User: The target is RuvA, a subunit of the Holliday junction branch migration complex, from Syntrophomonadaceae: MISFLRGELYALNTETVTIEVNGVGYEVYIPNVNQLSVNLGKEVLIHTYLQVLDNEFKLYGFENKEDLELFKLLISVSGIGAKAALNVLGTINPINFYNAIMSSDEKTLTKIPGIGKKSAQRIIFELKDKLKNHEMPTVKQNDQKVKQDEELIEAMETLGYSRSEVYPVIVKMEKAGELSGDIQKDLKVVLRNIANKVL

The starting binder is a nanobody: QVQLQESGGGLVQAGGSLRLSCAVSGITVSKVNMYWYRQAPGKQRELVAIIFAIGLRLYADSAKGRFTISRDNTKNTVYLQMDNLKPEDTAVYYCNAPYKDVEYWGQGTQVTVSS

Backbone model:
């Protein structure tokens, strides 16, 4: 919806900043407001996530797209809301966060405001699997089949599906012998199989 | 056999740029997490950047805003674009792929940033 804001950092508040774009002040929730204080009165580019609630809209903002994507991943965890996800990004460096997840370090996670023991355990449980290497069948098959799989994945990504949604479906269909080798035909079959699994 | 080969290192003046490459065989780079580490003289090896199979990218604080990790699936190669280099970035840079419970490492490429 609103992908980014480019404008003057007009004001700093406790949990938000105001970004002025052509005379319009946007209130944006930021992971660490103090980190932006050196930019007051200067132009900034903030990547945004629009949260639509019954009675209000909230903008969450990040200095780079990688932090925005990590925020989206965090809010996908059941029981983790936007404020808790913002606190993660504002409290711990993403590499240190990743290391805490992979080592099941609950203590590091519980130091984050709004993250209790139960939430830390859920973050570790859900994100450890999502951030693990996918152990795919190796490319002992010829290079042409590997290229066809990548073409299917890229086509699905163009249609708005993530690689994490698409790749397991393609592998399962290959094992079942359901891919013909015709990209257009296989794309239709993959789309059908993804729609069925979502249901 | 899994093999990782780094290249693109060298000597560069402060403020300059380098692009490191990690050519990979035996693993499809788009299907695994790929890592860049570095080790400066007398220091422990440190993680610099990650690109996850799912496309998420993470950076160490020292690299954020200056370095970009990326991959080219057709060449099966991972890159580290390093901009605005500082003398503190002088290190041997390694690519790494943990795959099927084995840690695969390249042999490293030297980056030297002169002041």
């Amino acid at each position: 919806m609103i992908s980014f804001l480019r404008g003057e950092l007009y004001a700093l508040n406790t949990e938000t900043v105001t970004i002025e774009v052509n005379g319009v002040g946007y209130e944006v929730y930021i992971p660490n407001v103090n980190q932006l204080s050196v930019n007051l009165g200067k132009e900034v580019l903030i990547h945004t996530y629009l949260q639509v609630l019954d009675n209000e809209f909230k903008l969450y903002g990040f200095e780079n797209k990688e932090d925005l994507e990590l925020f989206k991943l965090l809010i996908s965890v059941s029981g983790i809301g936007a404020k808790a996800a913002l606190n993660v990004l504002g409290t711990i460096n993403p590499i240190n966060f990743y290391n805490a997840i992979m080592s099941s370090d609950e203590k590091t996670l519980t130091k984050i405001p709004g993250i209790g023991k139960k939430s830390a355990q859920r973050i570790i449980f859900e994100l450890k699997d999502k951030l693990k290497n996918h152990e795919m069948p190796t490319v002992k098959q010829n290079d042409q089949k590997v290229k066809q799989d990548e073409e299917l994945i890229e086509a699905m990504e163009t249609l708005g599906y993530s690689r994490s949604e698409v790749y397991p479906v393609i592998v399962k269909m290959e094992k079942a012998g359901e891919l013909s080798g015709d990209i257009q035909k296989d794309l239709k079959v993959v789309l059908r199989n993804i729609a069925n699994k979502v249901l | 056999q899994v093999q990782l080969q780094e290249s693109g290192g060298g000597l560069v003046q402060a403020g300059g740029s380098l692009r490191l490459s990690c050519a990979v065989s035996g693993i499809t780079v788009s299907k695994v997490n790929m890592y860049w580490y570095r080790q400066a003289p007398g220091k422990q090896r440190e993680l610099v950047a990650i690109i996850f199979a799912i496309g998420l990218r993470l950076y160490a604080d020292s690299a954020k805003g200056r370095f970009t990790i990326s991959r080219d699936n057709t060449k099966n190669t991972v890159y580290l674009q390093m901009d605005n280099l500082k003398p503190e970035d002088t290190a041997v840079y390694y690519c790494n792929a943990p795959y099927k419970d084995v840690e695969y490492w390249g042999q490293g490429t030297q980056v030297t940033v002169s002041s």

How does it sit?

Advisor: Nothing here is measured in a lab: every structure and outcome comes from a model's prediction of the interface. With each chain numbered sequentially, the binder's Tyr35, Leu47, Ile50, Phe52 and Leu58 cover a helical patch formed by the target's Pro94, Ile95 and Tyr98. Binder Leu56 rests against target Glu69 and Leu70, while CDR1 and CDR3 hydrogen-bond to the target's loop at Asn133.

User: What does valine in place of Ile54, in CDR2, do?

Advisor: Computed binding goes down. Isoleucine touches the target's Ser164, whereas valine, a carbon shorter, seems unable to reach a lasting partner. The starting design remains the reference, the best so far.

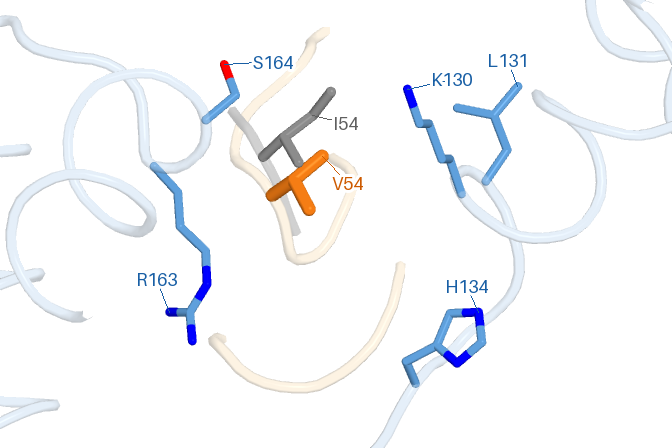
Valine in place of Ile54 near target Leu131 and Ser164, with the old side chain gray, the new one orange and target residues blue. The close-ups each come from a single predicted structure, whose polar contacts are dashed; some don't hold up in repeat predictions, and the text doesn't count them.

User: And leucine in place of Phe52, also in CDR2?

Advisor: This design is predicted to bind more tightly and becomes the reference. Leucine keeps the contact with target Tyr98 but gives up Leu131. Binder Ser30, Lys31 and Asn33 gain polar links to target Arg163, Asp149 and Tyr98 respectively, though binder Leu58 leaves Pro94. The smaller side chain may let the neighboring loops settle closer.

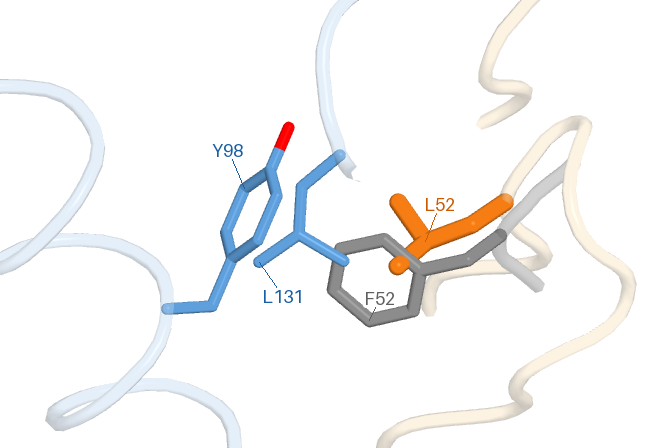
Leucine in place of Phe52, beside target Tyr98 and Leu131.

User: Aspartate in place of Val102, in CDR3?

Advisor: Predicted binding is reduced. Neither residue holds on to the target, yet binder Ser30 and Ala53 lose their backbone hydrogen bonds to target Arg163. The effect looks indirect, and the contacts don't reveal its cause.

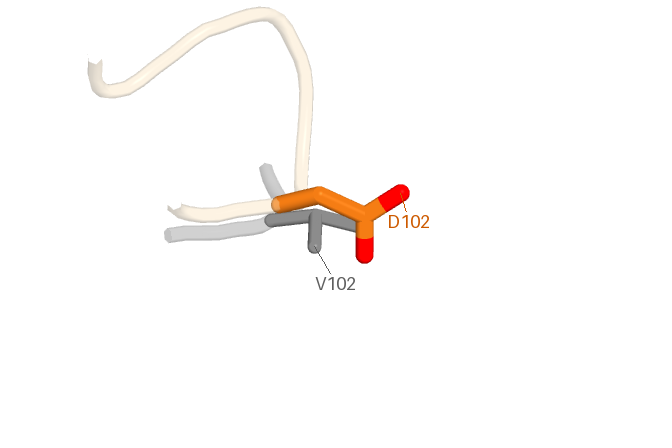
Aspartate in place of Val102, with no target residue close enough to draw.

User: How about methionine in place of Ile50, in CDR2?

Advisor: It is less likely to bind, by the model. Isoleucine touches both Ile95 and Tyr98 on the target, while methionine keeps only Tyr98, and the links to target Arg163 and Asp149 go too. A compact, branched side chain probably fills this spot better than a flexible one.

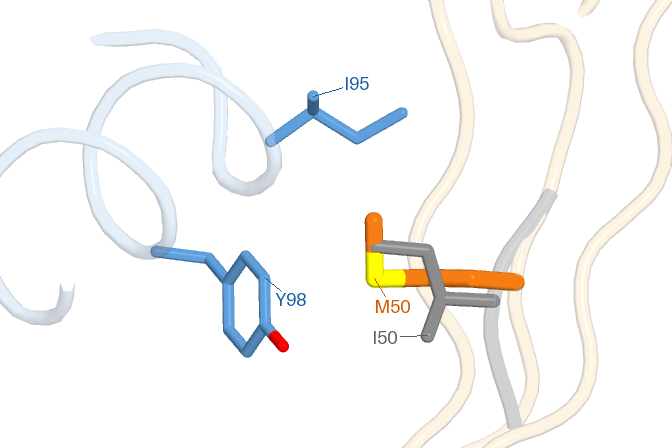
Methionine in place of Ile50, with target Ile95 and Tyr98.

User: Arginine in place of Leu56, in CDR2?

Advisor: Computed binding goes down sharply. Leucine lies against target Glu69, which might seem a natural partner for arginine, but the model finds no convincing placement for this design. The site may value a nonpolar fit over an opposite charge.

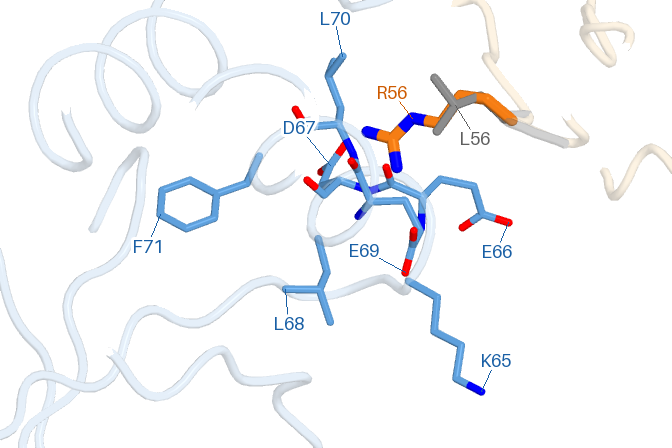
Arginine in place of Leu56, laid onto the earlier pose near target Glu66, Glu69 and Leu70.

User: What about serine in place of Ile50?

Advisor: The design is predicted to bind much more weakly, and no reliable complex emerges. Small, polar serine presumably cannot replace isoleucine's hydrophobic cover over target Ile95 and Tyr98.

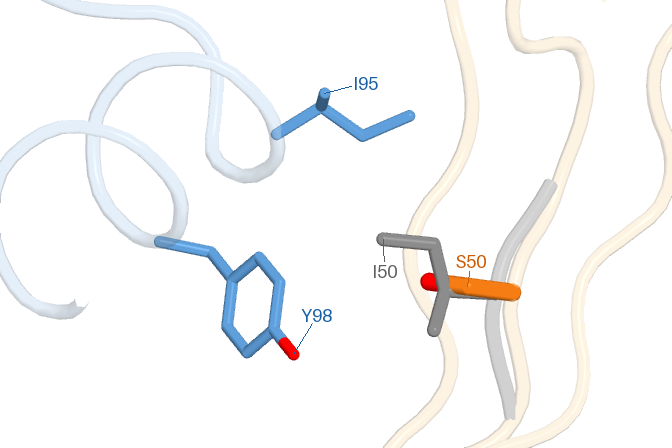
Serine in place of Ile50, laid onto the earlier pose beside target Ile95 and Tyr98.

User: Suppose we combine arginine in place of Lys31, serine in place of Ala53 and arginine in place of Gly55.

Advisor: Predicted binding is reduced. In CDR1, Lys31's salt bridges to target Asp149 and Glu174 give way to hydrogen bonds with the backbone of His134 and Met136. In CDR2, Ser53 bonds to target His134 instead of Arg163, and Arg55 finds no stable partner. No single mutation can be blamed.

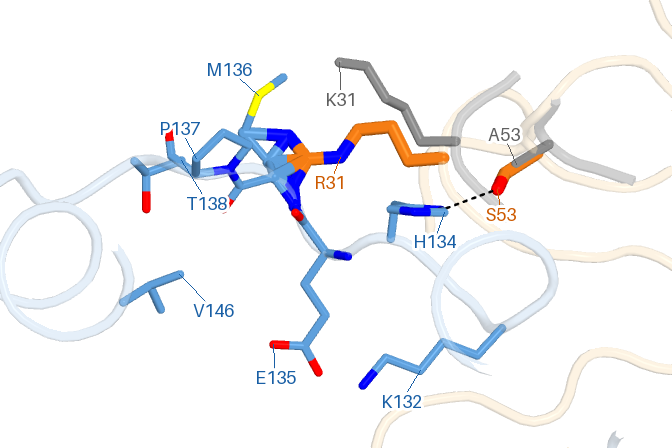
Arginine in place of Lys31 and serine in place of Ala53, near target His134 and Met136.

User: Valine in place of Leu56?

Advisor: It is far less likely to bind, by the model. Valine only grazes target Glu69, and the binder's links to Arg163 and Asp149 disappear. Being hydrophobic is apparently not enough here, and leucine's length and shape seem to matter.

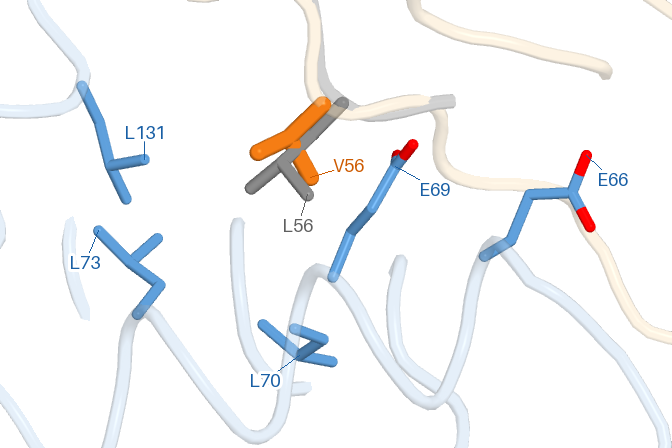
Valine in place of Leu56, with target Glu69, Leu70 and Leu73.

User: What happens with leucine in place of Ser30, threonine in place of Ile54 and glycine in place of Pro98?

Advisor: Computed binding drops steeply, and the binder shifts on the target. Leu30 loses serine's hydrogen bonds to target Glu150 and Arg163. Thr54 loses the contacts that isoleucine makes in the reference with target Leu131, Ser164 and Tyr167. Gly98, in CDR3, keeps the backbone bond to target Asn133, so the other mutations are likelier causes, though neither is isolated.

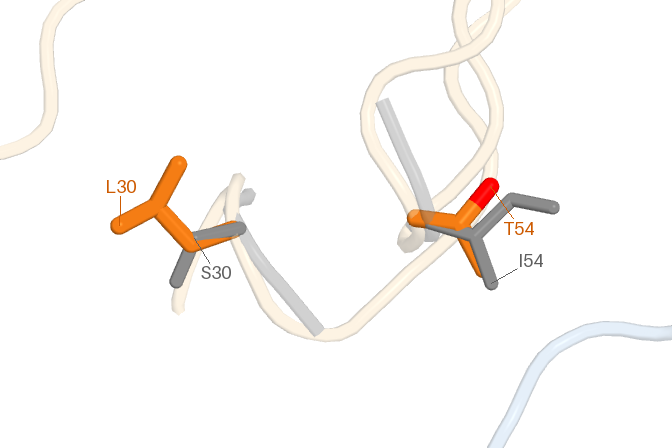
Threonine in place of Ile54 and leucine in place of Ser30, with the old binder laid onto the new pose and no target residue close enough to draw.

User: And phenylalanine in place of Ile50, with tyrosine in place of both Leu52 and Ala53?

Advisor: Predicted binding is greatly reduced, with no trustworthy arrangement to inspect. The original residues sit against target Ile95, Tyr98 and Tyr167, so adding these rings together may overcrowd CDR2.

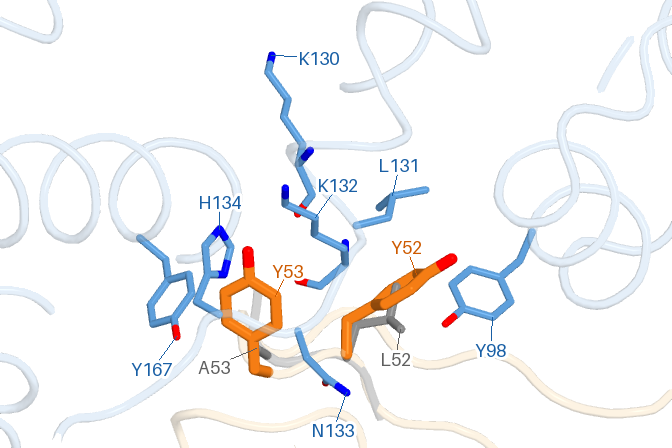
Tyrosine in place of Ala53 and Leu52, laid onto the earlier pose near target Tyr98, Leu131 and Tyr167.

User: Threonine in place of both Ser30 and Val32, plus phenylalanine in place of Leu56?

Advisor: This design is predicted to bind far more weakly. Thr30 touches target Glu150 but lacks serine's hydrogen bonds, and Thr32 merely brushes the target's loop. Phe56 reaches beyond Glu69 to target Leu73 and Ser164, while binder Ala53 and Ile54 lose backbone bonds to Arg163 and Ser164. The ring may displace CDR2, but the mutations can't be separated.

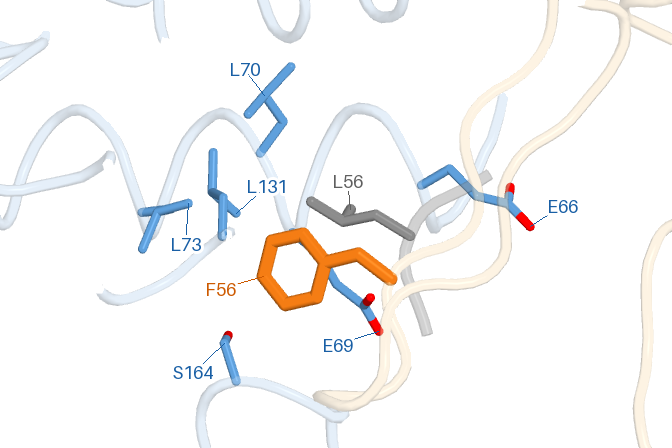
Phenylalanine in place of Leu56, near target Glu69, Leu73 and Ser164.

User: Lysine in place of Pro98?

Advisor: Computed binding goes up, making this the reference. Lysine keeps proline's backbone bond to target Asn133 and adds no salt bridge. Binder Ala53 now meets target His134, while Ser30 and Lys31 let go of Arg163 and Asp149. Removing proline's constraint may help CDR3 settle, but the contacts don't clearly explain the gain.

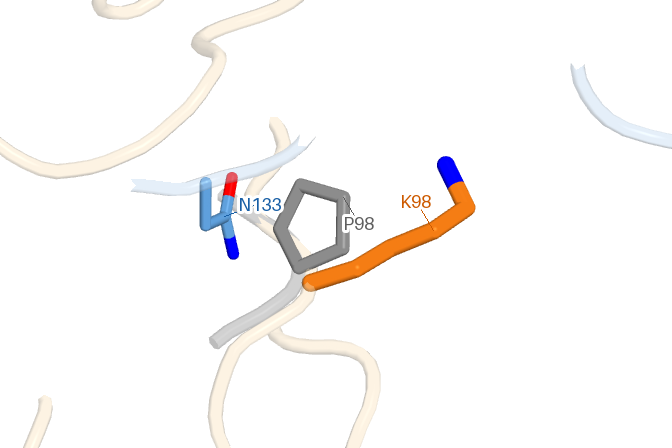
Lysine in place of Pro98, beside target Asn133.

User: What about leucine in place of Lys31, asparagine in place of Val32 and aspartate in place of Lys100?

Advisor: Predicted binding is improved, and the reference now includes these mutations. Leu31 extends lysine's backbone pairing and packing from target His134 to Glu135. Asn32's amide can form hydrogen bonds that valine's side chain cannot, and it bonds to target Asn133 and Glu135. In CDR3, Asp100 touches target Pro137, where lysine had no steady partner. Binder Thr28 and Tyr99 also join in. The group seems to grip this loop more fully, and the credit is shared.

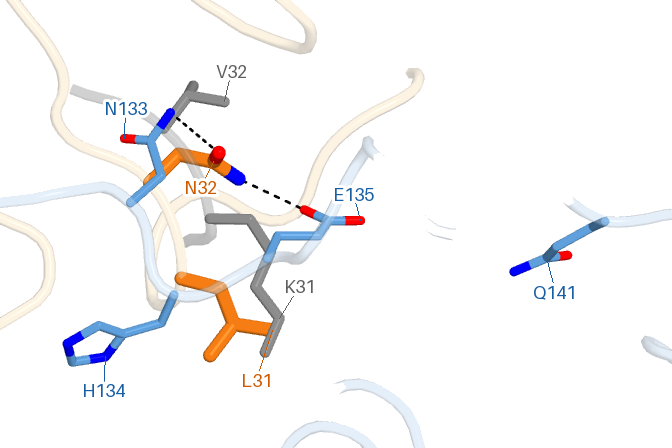
Leucine in place of Lys31 and asparagine in place of Val32, along target Asn133, His134 and Glu135.

User: Alanine in place of Tyr59, in CDR2?

Advisor: The design is less likely to bind, by the model. Tyrosine leans on target Glu66 and bonds through its backbone to Asn93, whereas alanine only skims Asn93 and Ile95. The ring probably steadies this edge of the interface.

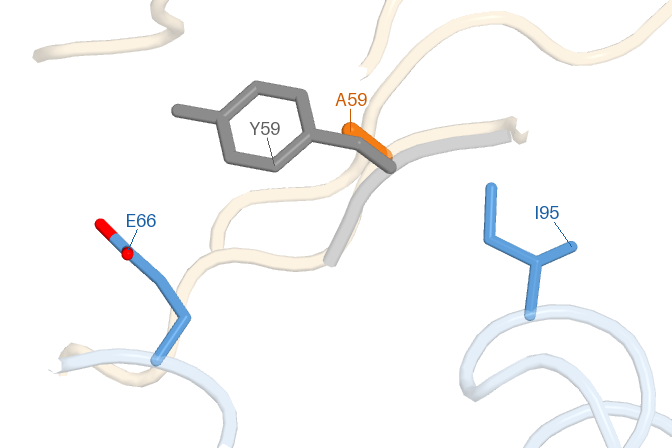
Alanine in place of Tyr59, with target Glu66 and Ile95.

User: And arginine in place of Leu31, serine in place of Ala53 and lysine in place of Asp100?

Advisor: Computed binding goes down. Arg31 forms salt bridges with target Asp149 and Glu174, Ser53 moves from His134 to Arg163 and Tyr167, and Lys100 trades Pro137 for a backbone bond to Glu135. Meanwhile, binder Thr28 and Asn32 lose their hydrogen bonds to the target's loop. The new contacts apparently don't repay that loss.

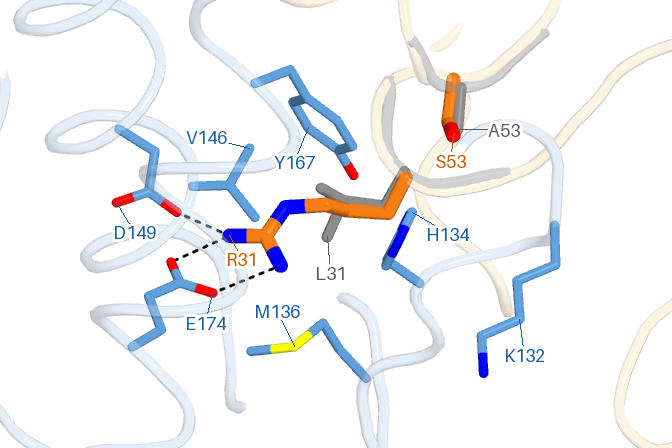
Arginine in place of Leu31 and serine in place of Ala53, with the old binder laid onto the new pose near target His134, Asp149 and Glu174.

User: Which design comes out best overall?

Advisor: The one carrying Leu31, Asn32, Leu52, Lys98 and Asp100: QVQLQESGGGLVQAGGSLRLSCAVSGITVSLNNMYWYRQAPGKQRELVAIILAIGLRLYADSAKGRFTISRDNTKNTVYLQMDNLKPEDTAVYYCNAKYDDVEYWGQGTQVTVSS

It is predicted to bind much more tightly than the start, with a confidently modelled interface.

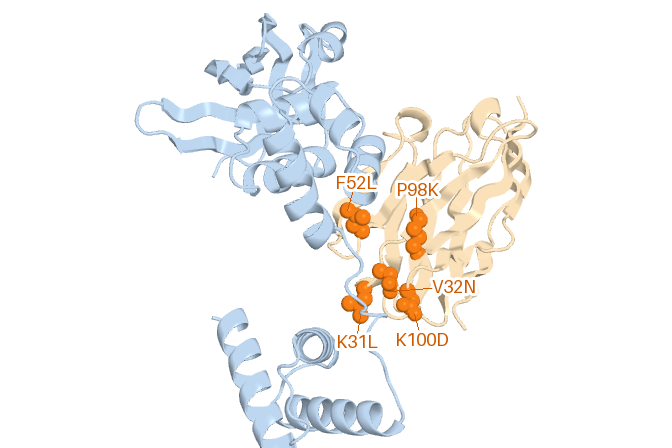
The final complex, with the target pale blue, the binder pale orange and side chains that differ from the start as orange spheres.

User: So what does this target want from a binder?

Advisor: The predictions favor moderately sized aliphatic side chains, the binder's Leu47, Ile50, Leu52 and Leu58, over the target's Pro94, Ile95 and Tyr98, with binder Asn33 and Tyr35 hydrogen-bonding to Tyr98. Along the target helix bearing Glu66, they favor leucine at binder position 56 and tyrosine at 59. Binder Asp61 and Lys64, never varied, add polar links to target Asn93 and Asp67.

The target's loop from Asn133 to Pro137 suits backbone pairing and hydrogen bonds, supplied by binder Thr28, Leu31, Asn32 and Lys98, with Tyr99 and Asp100 against Pro137.

The predictions argue against shrinking binder positions 50, 54, 56 or 59, loading CDR2 with rings, and placing arginine at 56 or aspartate at 102. They also discourage gaining salt bridges to target Asp149 and Glu174 at the expense of the hold on that loop.